User: The target is a bacterial HicB-like antitoxin domain-containing protein.

Target sequence: MRYLVVIEKSQTGYSTYSPDVLGCVSTGATLEEVNQNMQEASEFHINGLIEEGLEIPKPSTYSAYVEVAA

Starting antibody Fv, each chain numbered sequentially: VH: EVQLVQSGAEVKKPGASVKVSCKASGYSFTYYIIHWVRQAPGQGLEWIGYIYTYSGRTTYRRKFQGRVTMTADTSTSTVYMELSSLRSEDTAVYYCARLSRYPYALKYWGQGTLVTVSS VL: DVQVTQSPSSLSASVGDRVTITCRSSQSVSLFGLIHSLSWYLHKPGKAPQLLIYEASTRASGVPDRFSGSGSGTDFTLTISSLQPEDFATYYCQQLLWPSGTFGQGTKVEIK

This is the structural model for those sequences.
């Protein structure tokens, strides 16, 4: 199952969250690190939902780009 | 209920290694992350790192990188933390704690293991 | 490593006093304007730490109303509105910016 990840550049690296997985965030000094950390955080969240007997969120968020004249 | 039971106190000489165990019960062992935290006498809480028992992946605070190893045995629902090349400043109570999924916090703690490093 | 600094390092107070402890992180622990990866713990000698506040301001189950947390970004506060005899302990903040989990140095609250 694939979830959208939003990546934001921060003062010390990168931060991520998933719009479809409540509370799932991570950080990293590089894009490679933050993606690895987000993989781990996502697994932790989904496994916790399974343990608690809660509904697994369906991936329902998409991204797009719009072009504007600058 | 969720319980983390740690191994007993240890006395070690400088240069030796110590391996502290943390046996988990009351939840699905592989679904959660275990953090390790210590407190030396007269000092504050010091975060060491964690292991995610699902994947076996570990993250260690840089200060401990190269001296700490965390492992898990799913057949016994037990996490281990091994600290090598012990020094007197490693004398501390060592805790395991389970990370809560949301929000991130350490709610469940083991009882602590006193490790004494003395000549 | 993310650094977390508490102030004061210690204080003396009487039962009934209002106590305020601050925590400052070297980088924002408030992500995306919504997630505040900052927790507060109470610790007494010989016992495991006890979670008091998570997500900057949410009390853990069973924690009395006199404990409150506030703040965002890099600056956070724990307030005990009316100190009780059982509140004399050392208090720690912890940032949990995945995969990091560092603690502040602690604030010892002593009886005056």

Model: All structures and binding effects discussed here are computed predictions rather than measurements.

User: The first trial changes heavy Tyr102 to Met and heavy Tyr104 to Leu. Tyr102 rests against target Leu22 and Gly23, while Tyr104 hydrogen-bonds to target His45 and the backbone of Gly23 and Val25. Is the variant predicted to bind more weakly or more strongly?

Model: Far more weakly, by the prediction, so the starting design remains the baseline. The variant cannot be placed reliably, leaving its contacts unknown. Leucine cannot supply tyrosine's side-chain hydrogen bonds, though losing either ring could matter.

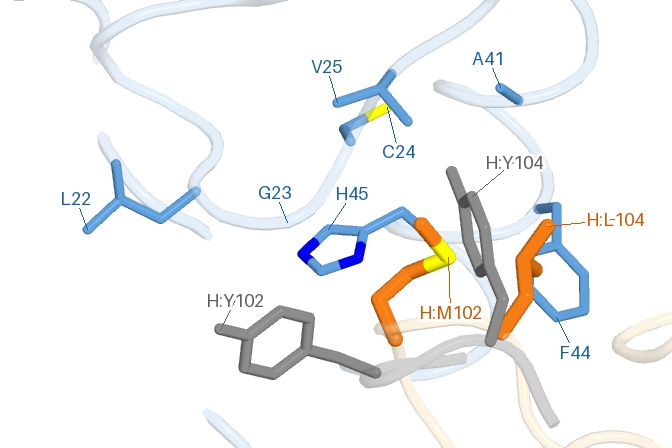
Heavy Tyr102 to Met and Tyr104 to Leu near target Gly23, Val25 and His45, with old side chains gray, new ones orange and target residues blue. Only one of the repeated predictions is pictured each time, with dashes for its possible hydrogen bonds; the text follows the consensus of the predictions, so the two can differ.

User: Next come heavy Tyr54 to Lys, heavy Arg101 to Lys and light Leu34 to Ala. Tyr54 touches target Glu43 and Asn47. Arg101 lies against target Phe44, His45, Gly48 and Leu49 and salt-bridges Glu52. Leu34 has no consistent contact. Do you estimate that binding strengthens, weakens or holds?

Model: It strengthens, by this estimate, and all three changes are kept. Heavy Lys101 stays against target Phe44 and hydrogen-bonds to His45 and the Gly23 backbone. Heavy Lys54 grazes target Asn47, and light Ala34 has no stable partner. The new hydrogen bonds may contribute, but no change is tested alone.

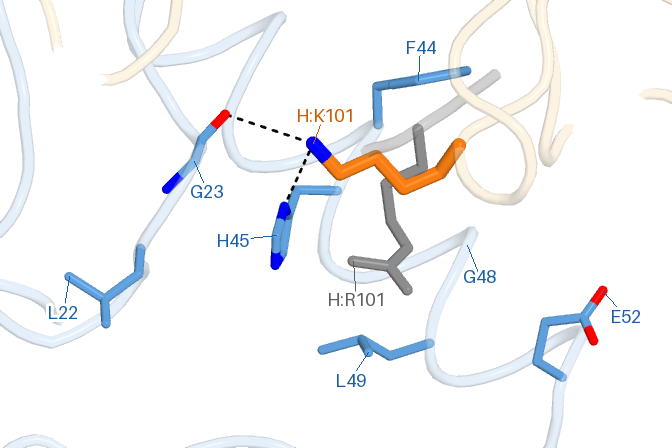
Heavy Arg101 to Lys near target Gly23, Phe44, His45 and Glu52.

User: Light Val29 only brushes target Ser15. Does light Val29 to Leu help or hurt?

Model: It is predicted to help, and joins the baseline. Leu29 makes no lasting target contact, but light Phe32 regains packing against target Glu8, Ser15 and Thr16. The leucine may act indirectly, by positioning its loop.

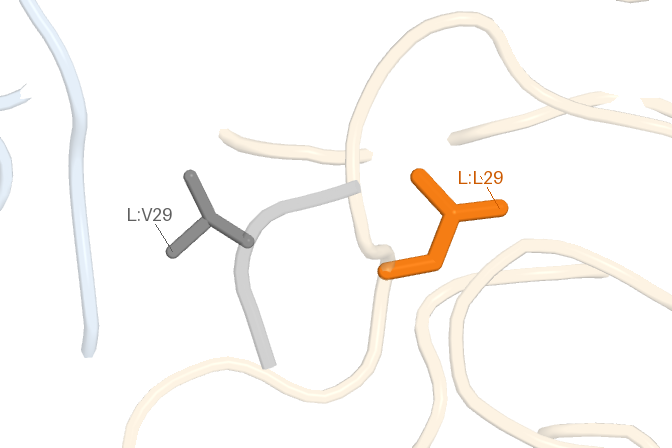
Light Val29 to Leu, with the old binder overlaid on the new pose and no target residue close enough to draw.

User: Heavy Lys54 now salt-bridges target Glu43, heavy Lys101 contacts target Phe44, His45 and Gly48, and light Ala34 touches target Gly23. Does combining heavy Lys54 to Tyr, heavy Lys101 to Gly and light Ala34 to Ile do anything to binding?

Model: Yes, it greatly weakens predicted binding, so the baseline stands. Heavy Tyr54 loses steady contact, heavy Gly101 offers only a backbone hydrogen bond to target His45, and light Ile34 meets target Tyr17. Removing two positive side chains beside an acidic helix plausibly costs both attraction and packing.

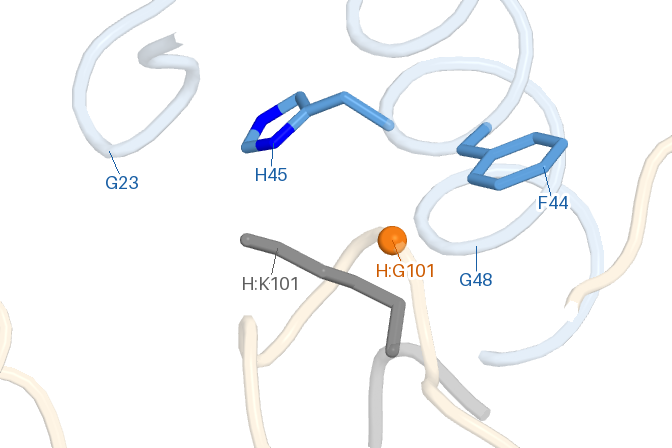
Heavy Lys101 to Gly near target Gly23, Phe44, His45 and Gly48.

User: Take heavy Thr30 to Gln, Tyr32 to His and Leu99 to Phe. The old residues respectively graze target Asn47, touch Glu51 and pack against Phe44. I claim this variant and the baseline are predicted to bind about equally. True or false?

Model: True, the predictions are about equal, and the baseline stays. Heavy Gln30 has no regular partner, heavy His32 hydrogen-bonds to target Glu51, and heavy Phe99 still meets target Phe44. Keeping those two partners may be enough, although heavy Lys101 loses its hydrogen bond to target His45.

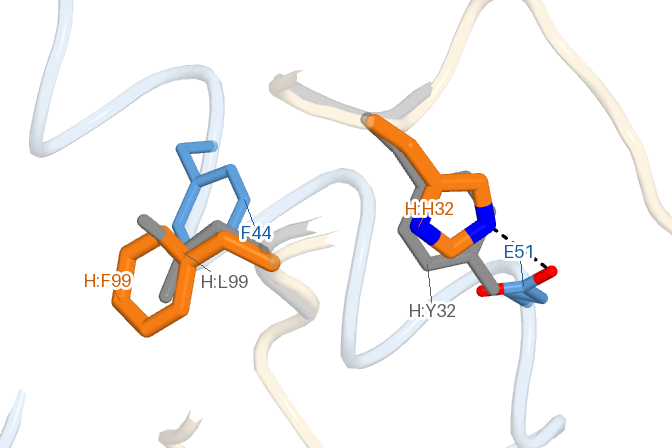
Heavy Tyr32 to His and Leu99 to Phe near target Phe44 and Glu51.

User: Heavy Tyr31 lies against target Asn47, Ile50 and Glu51, and light Ile35 skims target Gly23. With heavy Tyr31 to His and light Ile35 to Pro, would predicted binding be weaker or stronger?

Model: Stronger, most likely, and both carry forward. Heavy His31 keeps target Asn47 and hydrogen-bonds to Glu51, while light Pro35 still skims target Gly23. The gain could reflect a better fit at heavy 31, a light-chain loop stiffened by proline, or both.

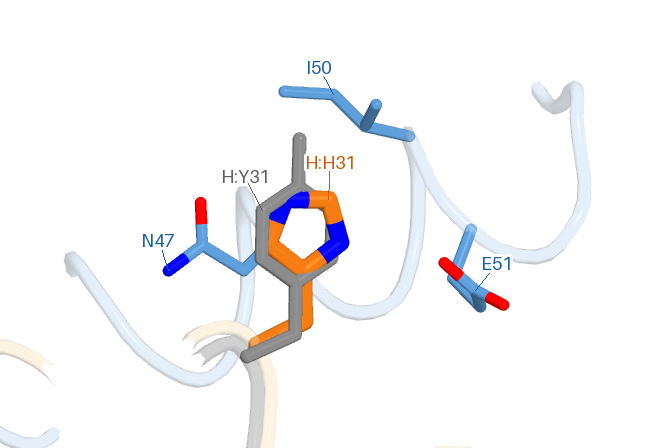
Heavy Tyr31 to His near target Asn47, Ile50 and Glu51.

User: Light Gln27 just reaches target Thr12. What is your best estimate for light Gln27 to Pro: does it strengthen, weaken or preserve binding?

Model: It weakens binding, by this estimate, and is dropped. Pro27 has no firm contact, light Phe32 loses target Thr16 and Val25, and heavy Tyr52 loses target Glu43. Proline's restricted backbone may distort the loop here.

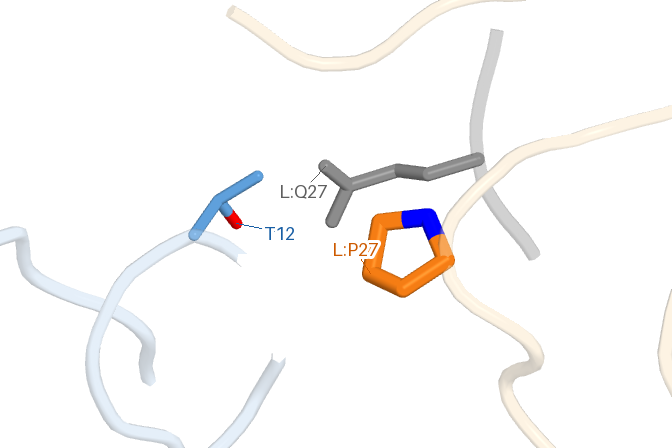
Light Gln27 to Pro near target Thr12.

User: Consider heavy Ser100 to Met with light Trp98 to His. Ser100 grazes target Phe44. Trp98 nestles among target Ser26, Asn37, Glu40, Ala41 and Phe44, hydrogen-bonding to Thr27 and Glu40. Does the pair help or hurt?

Model: It hurts badly in the prediction, so neither is kept. Heavy Met100 still only grazes target Phe44. Light His98 retains the hydrogen bonds but no longer reaches that ring. This suggests tryptophan's bulk matters, though methionine may share the blame, since neighbouring heavy Lys101 and Tyr102 also lose contacts.

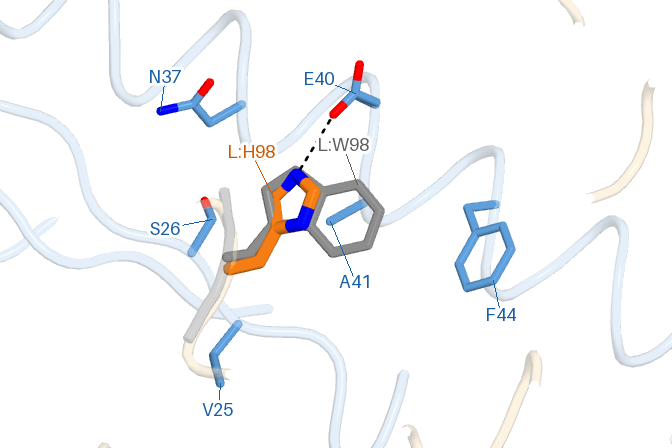
Light Trp98 to His near target Ser26, Asn37, Glu40 and Phe44.

User: Heavy His31 touches target Asn47 and hydrogen-bonds to Glu51. Does heavy His31 to Met affect binding at all?

Model: Not really; it is predicted to be neutral, and histidine stays. Methionine packs against target Asn47 and Ile50, so nonpolar contact can apparently replace the hydrogen bond.

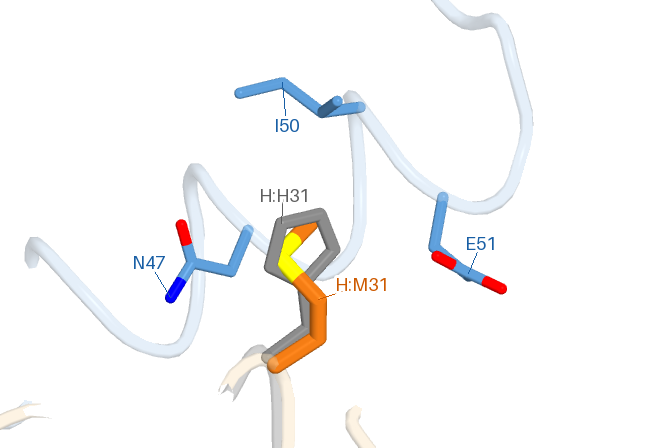
Heavy His31 to Met near target Asn47, Ile50 and Glu51.

User: Light Pro99 sits against target Asn37. My claim is that light Pro99 to Leu leaves predicted binding about equal. True or false?

Model: False; predicted binding is far worse, so proline stays. Leucine only brushes target Val25, the antibody shifts, and heavy Tyr50 loses target Glu40. Proline probably shapes the loop that presents light Trp98.

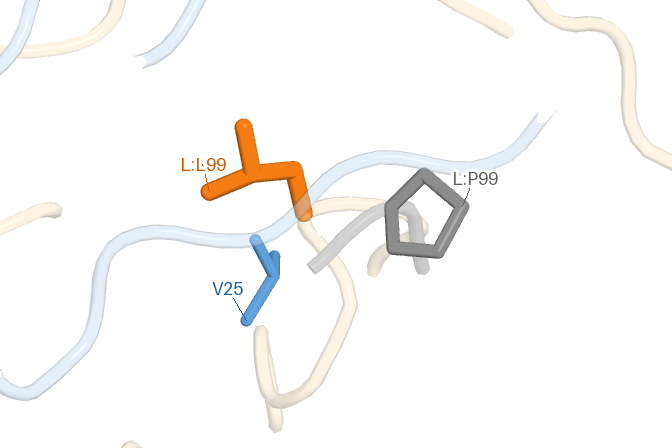
Light Pro99 to Leu near target Val25, with the old binder overlaid on the new pose.

User: Now take heavy Tyr50 to Arg, heavy Tyr102 to Phe and light Leu31 to Ile. Tyr50 hydrogen-bonds to target Glu40, Tyr102 now covers target Gly48, Leu49, Glu52 and Leu54, and Leu31 skims target Ser15, Val25 and Thr27. Is modelled binding weaker than the baseline's, or stronger?

Model: Probably neither; the predictions are roughly equal, and the baseline holds. Heavy Arg50 salt-bridges target Glu40, heavy Phe102 covers target His45, Gly48 and Leu49, and light Ile31 meets target Tyr17 and Val25. These contacts may offset others lost by heavy Tyr32 and Tyr52.

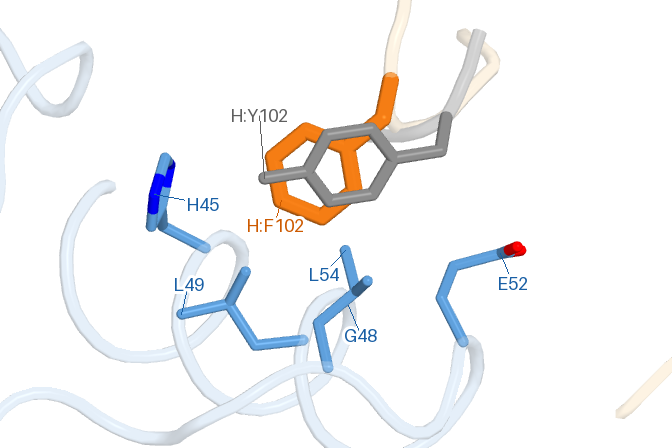
Heavy Tyr102 to Phe near target His45, Gly48, Leu49 and Glu52.

User: This trial combines heavy Arg57 to His, heavy Leu99 to Phe and light Phe32 to Leu. Arg57 salt-bridges target Glu40 and contacts Gln36 and Asn37. Leu99 touches target Phe44, and Phe32 spans target Glu8, Ser15, Thr16, Tyr17 and Val25. Would you expect binding to strengthen, weaken or hold?

Model: It weakens, by this estimate, and nothing is kept. Heavy His57 holds target Glu40 without a salt bridge, light Leu32 reaches only target Tyr17, and heavy Phe99 retains target Phe44. Since Phe99 also appears in a neutral trial, the other two are likelier causes.

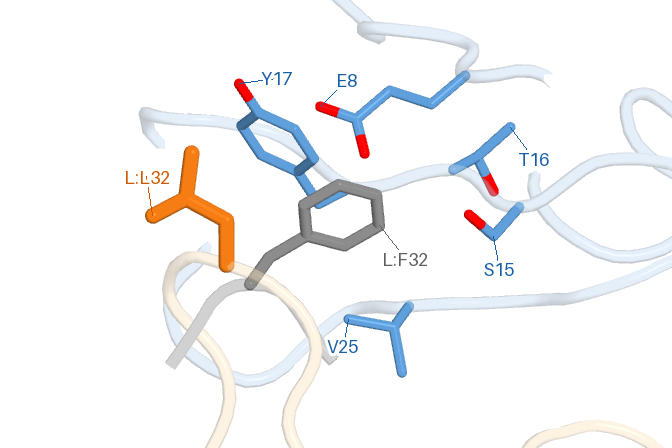
Light Phe32 to Leu near target Glu8, Ser15, Thr16, Tyr17 and Val25.

User: Do heavy Ile33 to Leu, Tyr52 to Met and Leu99 to Ile help or hurt? All three old residues touch target Phe44. Tyr52 also contacts target Glu40 and Glu43 and hydrogen-bonds to Asn47 and the Phe44 backbone.

Model: They are predicted to hurt severely and are discarded. Heavy Leu33 and Ile99 still meet target Phe44, but heavy Met52 keeps only target Glu40. Losing tyrosine's ring and hydroxyl seems costly, though altered branching at the other positions may contribute.

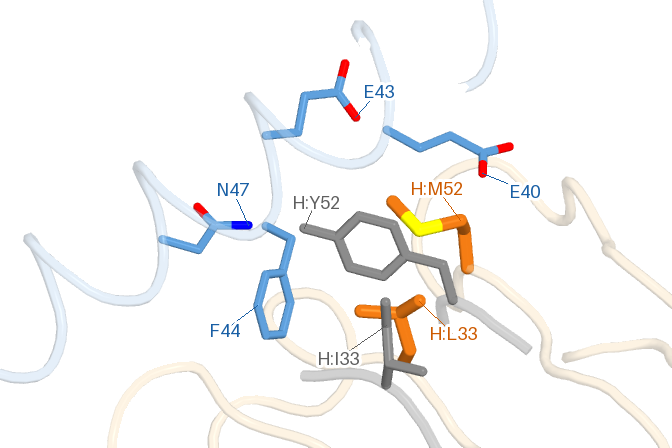
Heavy Tyr52 to Met and Ile33 to Leu near target Glu40, Glu43, Phe44 and Asn47.

User: Heavy His31 contacts target Asn47 and Glu51, on the same helix that heavy Tyr52 grips. Do heavy His31 to Leu and Tyr52 to Ile do anything to binding?

Model: Yes, they weaken modelled binding, and the baseline remains. Heavy Leu31 packs against both of histidine's partners, while heavy Ile52 touches only target Glu40. That again points toward the missing tyrosine, without isolating it.

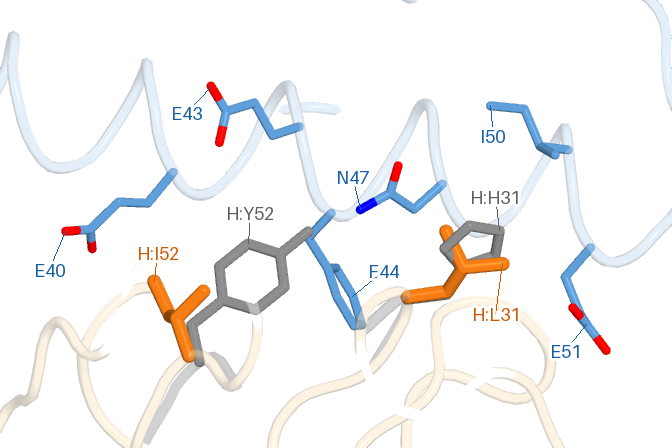
Heavy Tyr52 to Ile and His31 to Leu near target Glu40, Phe44, Asn47 and Glu51.

User: Heavy Leu99 presses on target Phe44, heavy Ser100 grazes it, and light Leu97 rests on target Thr27. I claim that heavy Leu99 to Asn, heavy Ser100 to Arg and light Leu97 to Ile leave predicted binding about equal. True or false?

Model: False; the variant is expected to bind far worse and is set aside. Neither new heavy residue holds a target contact, and light Ile97 scarcely reaches target Thr27. Polar asparagine probably suits target Phe44 poorly, but any of the three could contribute.

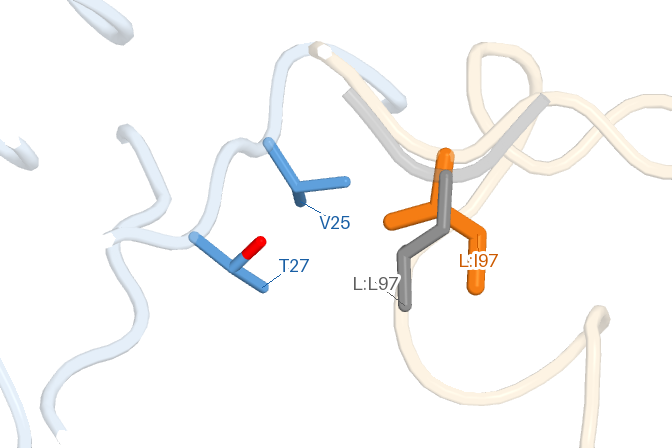
Light Leu97 to Ile near target Val25 and Thr27.

User: Which design is best overall?

Model: The baseline carrying heavy His31, Lys54 and Lys101 with light Leu29, Ala34 and Pro35. It is predicted to be far better than the start, with a confidently modelled interface.

Its sequence: VH: EVQLVQSGAEVKKPGASVKVSCKASGYSFTHYIIHWVRQAPGQGLEWIGYIYTKSGRTTYRRKFQGRVTMTADTSTSTVYMELSSLRSEDTAVYYCARLSKYPYALKYWGQGTLVTVSS VL: DVQVTQSPSSLSASVGDRVTITCRSSQSLSLFGAPHSLSWYLHKPGKAPQLLIYEASTRASGVPDRFSGSGSGTDFTLTISSLQPEDFATYYCQQLLWPSGTFGQGTKVEIK

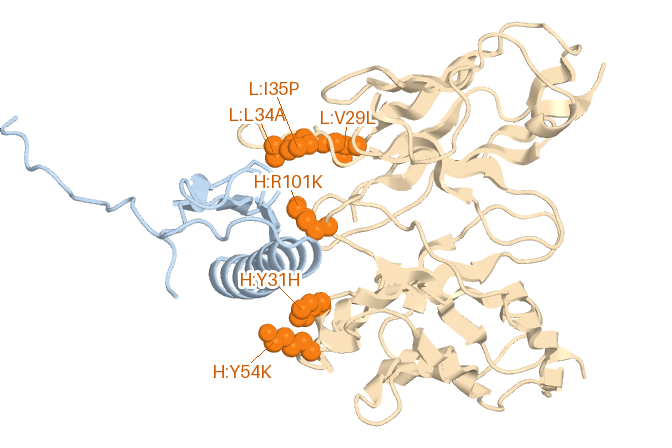
The whole final complex, with the target pale blue, the binder pale orange and side chains that differ from the start as orange spheres.

User: What does this target want from a binder?

Model: The predictions favor nonpolar and aromatic side chains around target Phe44, supplied by heavy Ile33, Tyr52, Leu99 and Tyr104 and light Trp98. They also favor a broad ring at light 32 across the target's strands. Positive side chains appear to suit the helix: heavy Arg57 at target Glu40, heavy Lys54 at target Glu43, and heavy Lys101 hydrogen-bonding to target His45.

Heavy 31 accepts histidine or methionine, and heavy Arg50 and Phe102 are tolerated in combination. Light Gln27, Leu29 and Pro99 are worth keeping, probably for loop shape. The predictions argue against proline at light 27 and, from combined changes only, against shrinking the central aromatics, removing the positive charges or making heavy 99 polar.